Recognition of a 16S rRNA aminocarboxypropyltransferase by a nanobody

A surface that mixes leucines and tyrosines with carboxylates and an asparagine amide poses a double problem: a partner must cover the nonpolar groups while compensating the polar ones for the water they lose. Here that surface belongs to the 16S rRNA aminocarboxypropyltransferase of a TACK group archaeon, and the binder is a nanobody of 114 residues.

Target sequence: MKLQVLMFYQDDPKKCTAAKMVKFGLAQSIKKIGTKGLVLDPFSKNTLMSKDKSLINSIVGIDCSWNLADQAFSKKFNGIKRKLPPLLAGNPVNYAKLNKLTTVEALAASLFILGQKEQGLELLEKFKWGHTFYELNQNLFDEYLKLENEEQIELILKDYGLL

Starting nanobody: QVQLVESGGGLVQAEGSLRLSCLVSGDNFEDWALGWYRQAPGKQREFVARIVGDRFRAYADSVRGRFTISKDNSKKTLYLQMGSLQPEDTAVYYCRLILPDSYWGQGTQVTVSS

Structure prediction before any mutation:
Amino acid sequence: MKLQVLMFYQDDPKKCTAAKMVKFGLAQSIKKIGTKGLVLDPFSKNTLMSKDKSLINSIVGIDCSWNLADQAFSKKFNGIKRKLPPLLAGNPVNYAKLNKLTTVEALAASLFILGQKEQGLELLEKFKWGHTFYELNQNLFDEYLKLENEEQIELILKDYGLL
Amino acid sequence: QVQLVESGGGLVQAEGSLRLSCLVSGDNFEDWALGWYRQAPGKQREFVARIVGDRFRAYADSVRGRFTISKDNSKKTLYLQMGSLQPEDTAVYYCRLILPDSYWGQGTQVTVSS
Repeated sequence: MKLQVLMFYQDDPKKCTAAKMVKFGLAQSIKKIGTKGLVLDPFSKNTLMSKDKSLINSIVGIDCSWNLADQAFSKKFNGIKRKLPPLLAGNPVNYAKLNKLTTVEALAASLFILGQKEQGLELLEKFKWGHTFYELNQNLFDEYLKLENEEQIELILKDYGLL
Repeated sequence: QVQLVESGGGLVQAEGSLRLSCLVSGDNFEDWALGWYRQAPGKQREFVARIVGDRFRAYADSVRGRFTISKDNSKKTLYLQMGSLQPEDTAVYYCRLILPDSYWGQGTQVTVSS
């Protein structure tokens, strides 16, 4: 699966997981999103499901500070917009917090949900905490791979104590 | 350095119960990701249960419905309540800090006799 990042409003590119992925050739930096790009948009009403793989040719992470997320995602982008189902962060800034993912975590999670486990693990391997992100969420990824509709998410969250 | 000390292991008959305890040193215990793992003779160490913060709990399929993970933040203690024990649950049980860093306890032996 082709991985792309649209980077703007960067505070420090040396600490940015998106910049690190581009530096290692794991994702491409882009300025325009194609019509078949899956845009990871936390404000979308539609949750990413494995069936979405047939609609897309790339996964696009929008990298900005959380303080600027409303401004960044208010812009109209091409592509197919999806949010991730609830996941626990593994990164050192927001570890164990729900939905506080870095760009690399968001892209890896999308790969896992789309059935691209090997590529997702390869992406996370470049980060010391990357394997822990997979381990924390392994049970949730197993559930999310089977998602057919939004109603199932609430049941999963209740079963895991998240709701 | 974080230290984890397990206790509560022992010999129990099938269908019996045990409660394992793990005393954890350190600040911020309430925010941590903690878990129980086990290693039976001749097998790889396997995941048993995980608790993250105060709410998230996950279990291996083989123990779901029989085991309950919990903690007491004031005592900085992680628990594993094991019920309906079977001989295949015989293993060394390890307490683990998963996040923010990985630390393992020394393990406590659980032996389930038929």

All structures and outcomes here are computed predictions, untested by experiment. Numbering is sequential along each chain and follows no antibody scheme. Residues belong to the binder unless marked as the target's, and the starting design is the first running best.

1. As a variant of the running best, R57->Y is predicted to be a far weaker binder. R57, in CDR2, forms a backbone-to-backbone hydrogen bond with target Y160, and the variant has no reliable binding geometry. Tyrosine offers the same backbone groups, so this bond alone does not explain the loss.

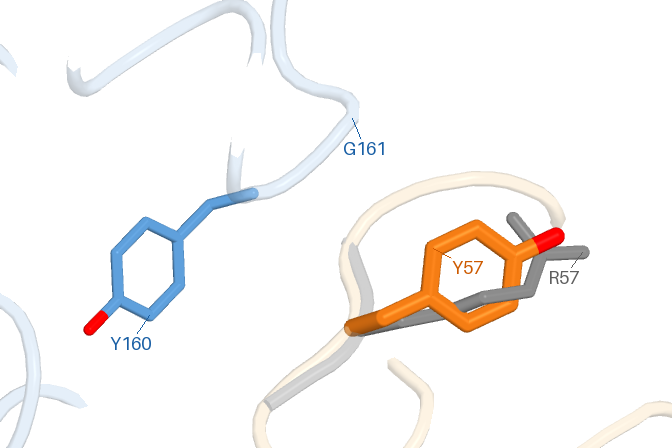
R57->Y, overlaid on the earlier pose beside target Y160 and G161, with the old side chain gray, the new one orange and target residues blue. The close-ups each come from a single predicted structure, whose polar contacts are dashed; the discussion ignores those that don't recur across predictions.

2. With R50->Y, R57->P and R96->Y assessed together, the modelled binder greatly underperforms the running best. R50, in CDR2, hydrogen-bonds to target N139 and the backbone of target E135 while resting against target L136. R96, in CDR3, forms a salt bridge with target E135. No dependable complex emerges, and either the lost charges or proline's backbone constraint could be responsible.

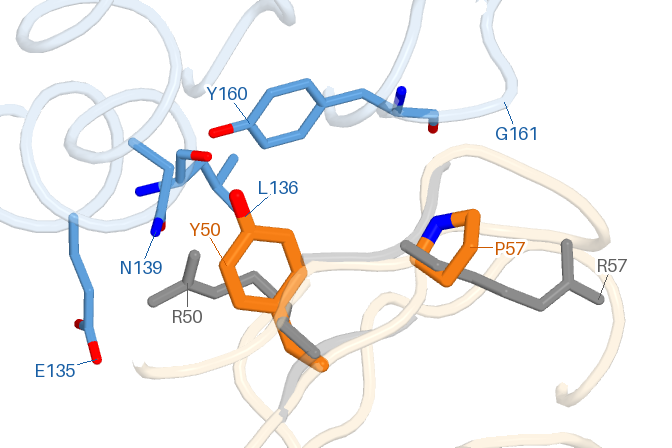
R50->Y and R57->P, overlaid on the earlier pose near target E135, L136, N139 and Y160.

3. The Y59->N variant shows much poorer predicted binding. Y59, in CDR2, only grazes target N139, yet the variant cannot be placed with confidence. The ring may support the nanobody's own structure.

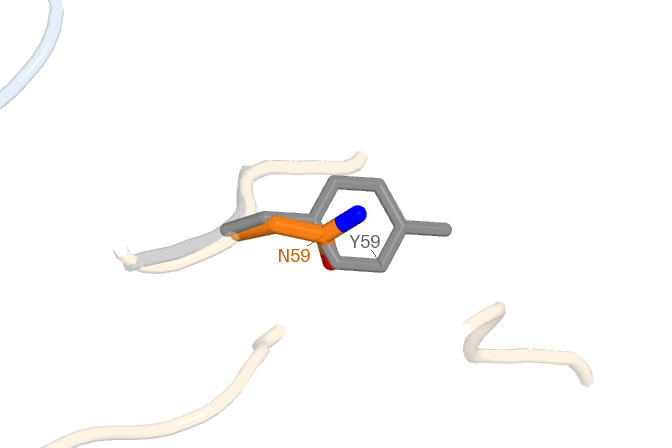
Y59->N, overlaid on the earlier pose, with no target residue near enough to draw.

4. With Y59->T applied, binding is expected to be greatly reduced. Threonine retains a hydroxyl but, like asparagine, lacks the ring and gives no well-defined complex. The marginal contact with target N139 again seems too small to account for the loss.

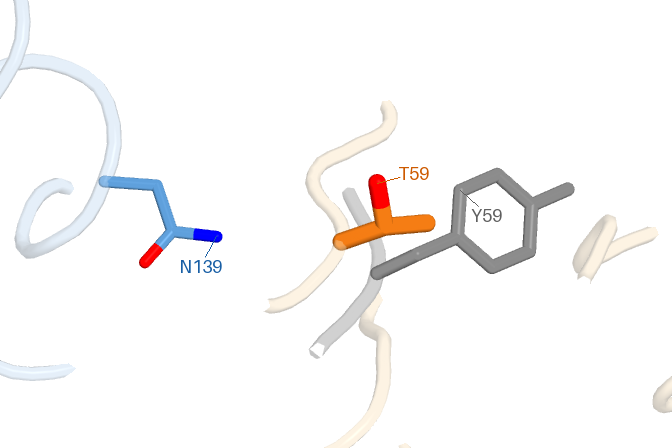
Y59->T beside target N139.

5. If the binder is given F56->W, R57->F and A58->I, it is predicted to bind far worse. In this CDR2 segment, F56 lies among target L88, L140, Y160 and L162, and A58 meets target N139 and Y160. The variant's placement is uncertain. Crowding is plausible, but cannot be separated from the removal of R57.

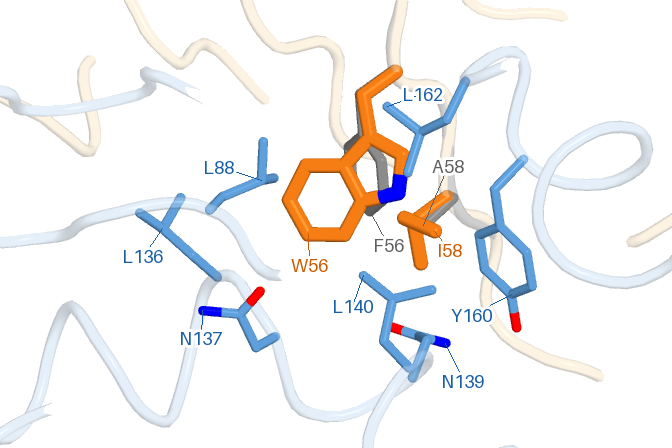
F56->W and A58->I, overlaid on the earlier pose near target L88, N139, L140, Y160 and L162.

6. As a variant of the running best, R50->K is a weaker binder in the model. Lysine keeps the hydrogen bonds to target E135 and N139 and trades packing against target L136 for a bond to its backbone. Nearby, V52 exchanges contact with target A96 for target L136, and framework Y37 loses its hydrogen bond to target E135. Charge alone apparently cannot replace arginine's broad guanidinium group.

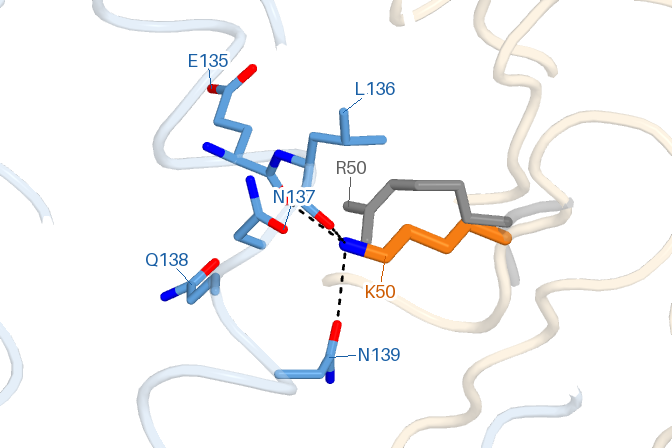
R50->K beside target E135, L136 and N139.

7. When W32->L is assessed, the binder is predicted to outperform the running best. W32, in CDR1, only brushes target Y95, and leucine makes no persistent contact with the target, so the contacts leave the gain unexplained. L32 is carried forward.

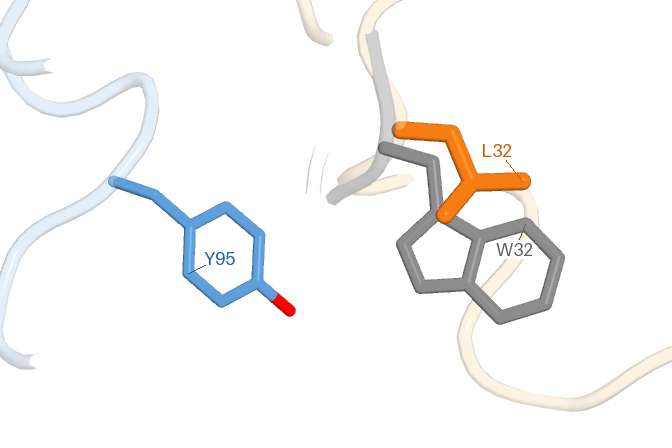
W32->L beside target Y95.

8. The variant combining R50->F, R57->N and R96->K shows much poorer computed binding. No convincing complex is found. Lysine could preserve the charge facing target E135, but phenylalanine cannot supply the side-chain hydrogen bonds of R50. R57 is also replaced, so no single substitution can be blamed.

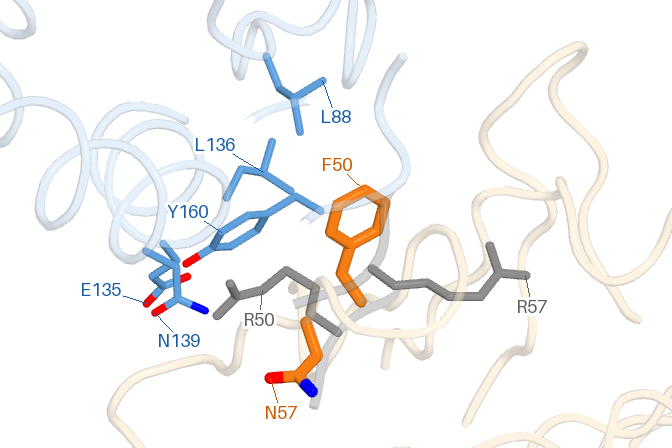
R50->F and R57->N near target L88, E135, L136, N139 and Y160.

9. With R57->Q applied, predicted binding is sharply reduced. Glutamine is polar, flexible and capable of the same backbone bond to target Y160, yet the binding geometry becomes unreliable. Together with the tyrosine variant, this suggests that arginine's charge or reach matters in a way the contacts do not reveal.

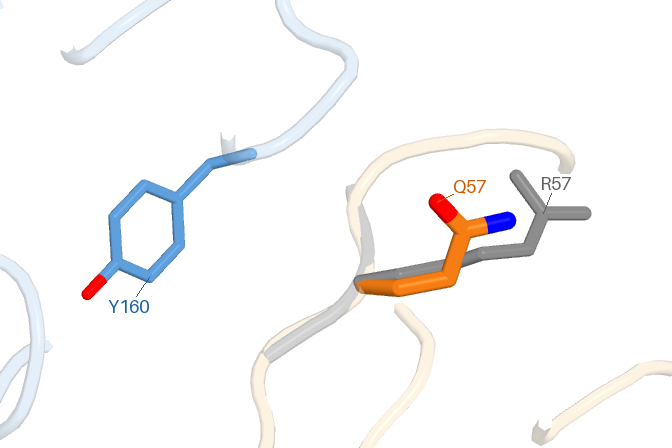
R57->Q, overlaid on the earlier pose beside target Y160.

10. If the binder is given D31->P, it is expected to bind far worse. D31, in CDR1, makes only glancing contact with target Y95 and A96, and the variant has no clear docking position. Proline removes a charge and restricts the backbone, which may distort the loop.

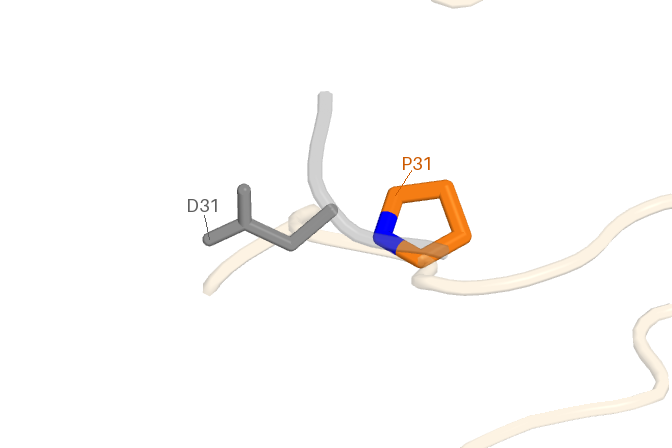
D31->P, overlaid on the earlier pose, with no target residue within drawing range.

11. As a variant of the running best, F56->V is predicted to be a much weaker binder. The phenyl ring spans target L88, L140, Y160 and L162, whereas valine yields no trustworthy complex. Its short, branched side chain probably cannot reach across this hydrophobic patch.

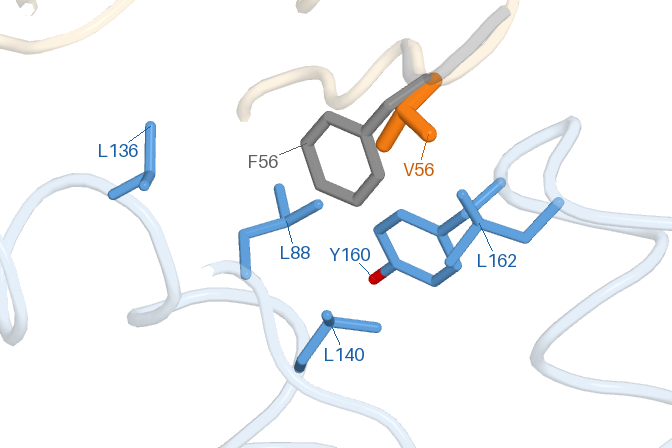
F56->V, overlaid on the earlier pose among target L88, L140, Y160 and L162.

12. With R55->I, F56->L and L99->D assessed together, the modelled binder outperforms the running best. R55, in CDR2, initially hydrogen-bonds to the backbone of target G161 and L162 but by now only skims them; isoleucine packs against target L162. L56 retains the ring's partners except target L88. In CDR3, L99 lies against target Y95, T132 and L136, whereas aspartate keeps the first contact and makes a backbone hydrogen bond to target T132. Elsewhere, A33 and I98 gain backbone hydrogen bonds to target Y95, which P100 leaves, and I98 replaces R50 against target L136. The gain may reflect this wider rearrangement and cannot be assigned to one substitution. All three are carried forward.

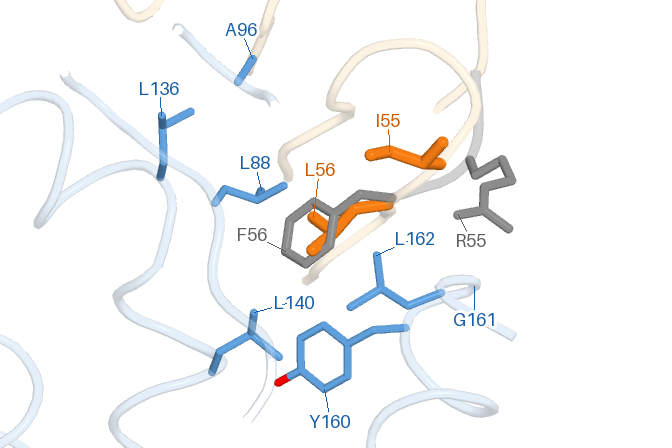
F56->L and R55->I near target L88, L140, Y160, G161 and L162.

13. The R50->A variant shows far poorer predicted binding. A methyl group cannot reproduce the hydrogen bonds to target N139 and the backbone of target E135, and no reliable complex remains. The milder loss with lysine, which keeps those bonds, suggests that they help anchor the binder.

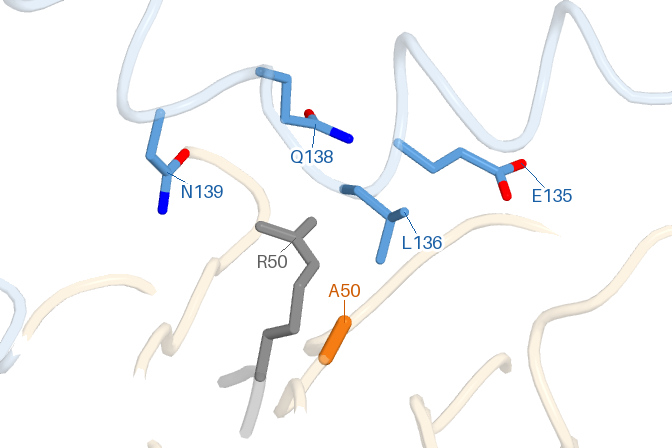
R50->A beside target E135, L136, Q138 and N139.

14. With A33->M applied, binding is expected to be greatly reduced. A33, in CDR1, hydrogen-bonds through its backbone to target Y95, and the variant cannot be docked with confidence. A long side chain may obstruct that close approach.

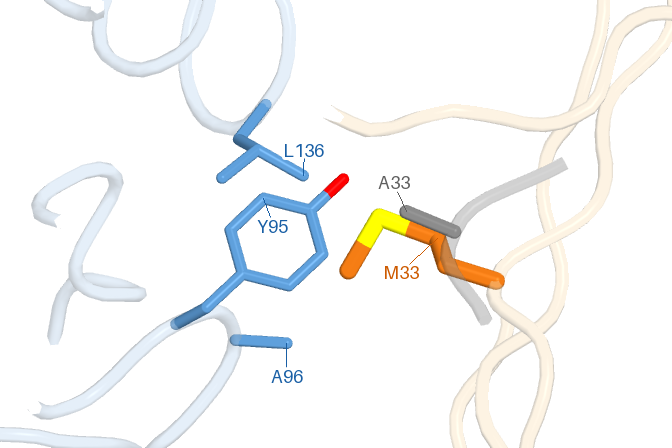
A33->M near target Y95, A96 and L136.

15. If the binder is given L56->F, it is predicted to bind better. The restored ring regains target L88 while keeping target L140, Y160 and L162, although D99 loses its contacts with target Y95 and T132. Fuller coverage of the patch probably explains the gain, which suggests that variant 12 improves despite its leucine. F56 is carried forward.

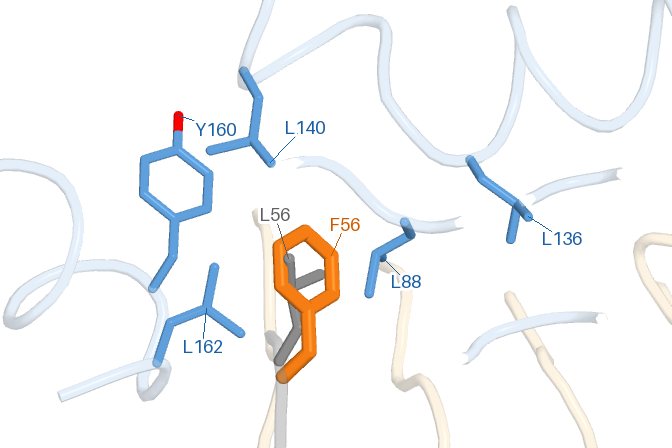
L56->F among target L88, L136, L140, Y160 and L162.

16. As a variant of the running best, F56->W is computed to be a weaker binder. Tryptophan meets the same target residues as phenylalanine, while R50 regains target L136 and V52 loses target A96. The larger ring appears to disturb neighboring packing without finding a new partner.

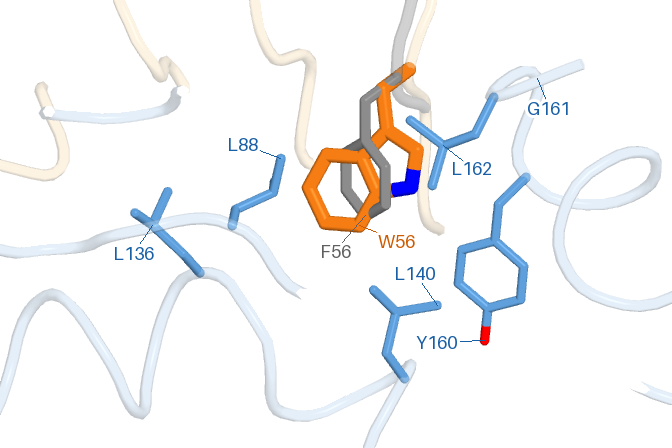
F56->W among target L88, L136, L140, Y160 and L162.

17. When A33->N is assessed, the binder is predicted to underperform the running best by a wide margin. Alanine's backbone bond to target Y95 gives way to an ill-defined complex. Since polar asparagine and nonpolar methionine fare alike, size is the likelier constraint.

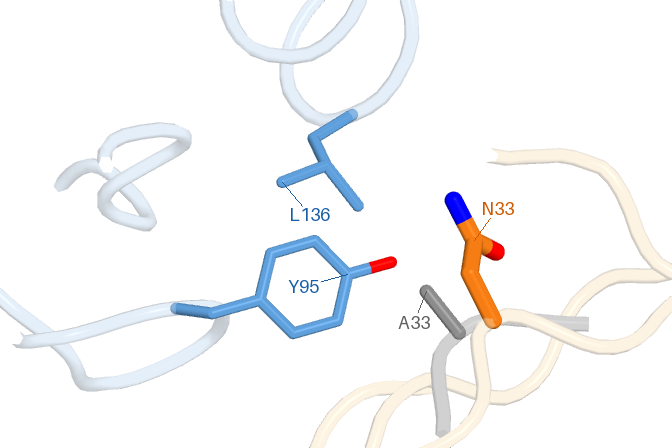
A33->N near target Y95 and L136.

The best design overall is variant 15, which differs from the start by W32->L, R55->I and L99->D. It is predicted to bind far better than the starting nanobody, and its interface is modelled with confidence.

Final nanobody: QVQLVESGGGLVQAEGSLRLSCLVSGDNFEDLALGWYRQAPGKQREFVARIVGDIFRAYADSVRGRFTISKDNSKKTLYLQMGSLQPEDTAVYYCRLIDPDSYWGQGTQVTVSS

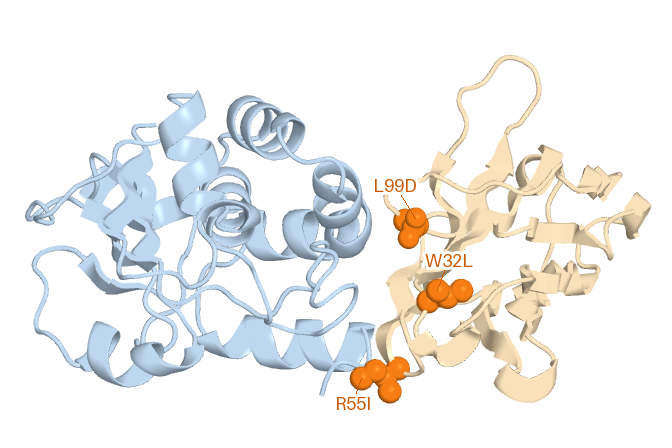
The final complex, with the target pale blue, the binder pale orange and the side chains that differ from the start as orange spheres.

For the hydrophobic patch of target L88, L140, Y160 and L162, the predictions favor phenylalanine at binder position 56 over leucine, tryptophan and especially valine. V52 and A58 extend the packing. On the polar side they favor arginine at 50, bonded to target E135 and N139. The final model also pairs Y37 and R96 with target E135, R64 with target D159, and D101 with target K128, although none of these is varied alone. The backbones of A33 and I98 hold target Y95, and P100 lies against target K128, W129 and T132.

The predictions further favor leucine over tryptophan at 32, and I55 with D99 as a pair whose separate contributions are unknown. They argue against enlarging A33, placing proline at 31, or replacing R57 or Y59, even though these residues meet the target only lightly or through the backbone.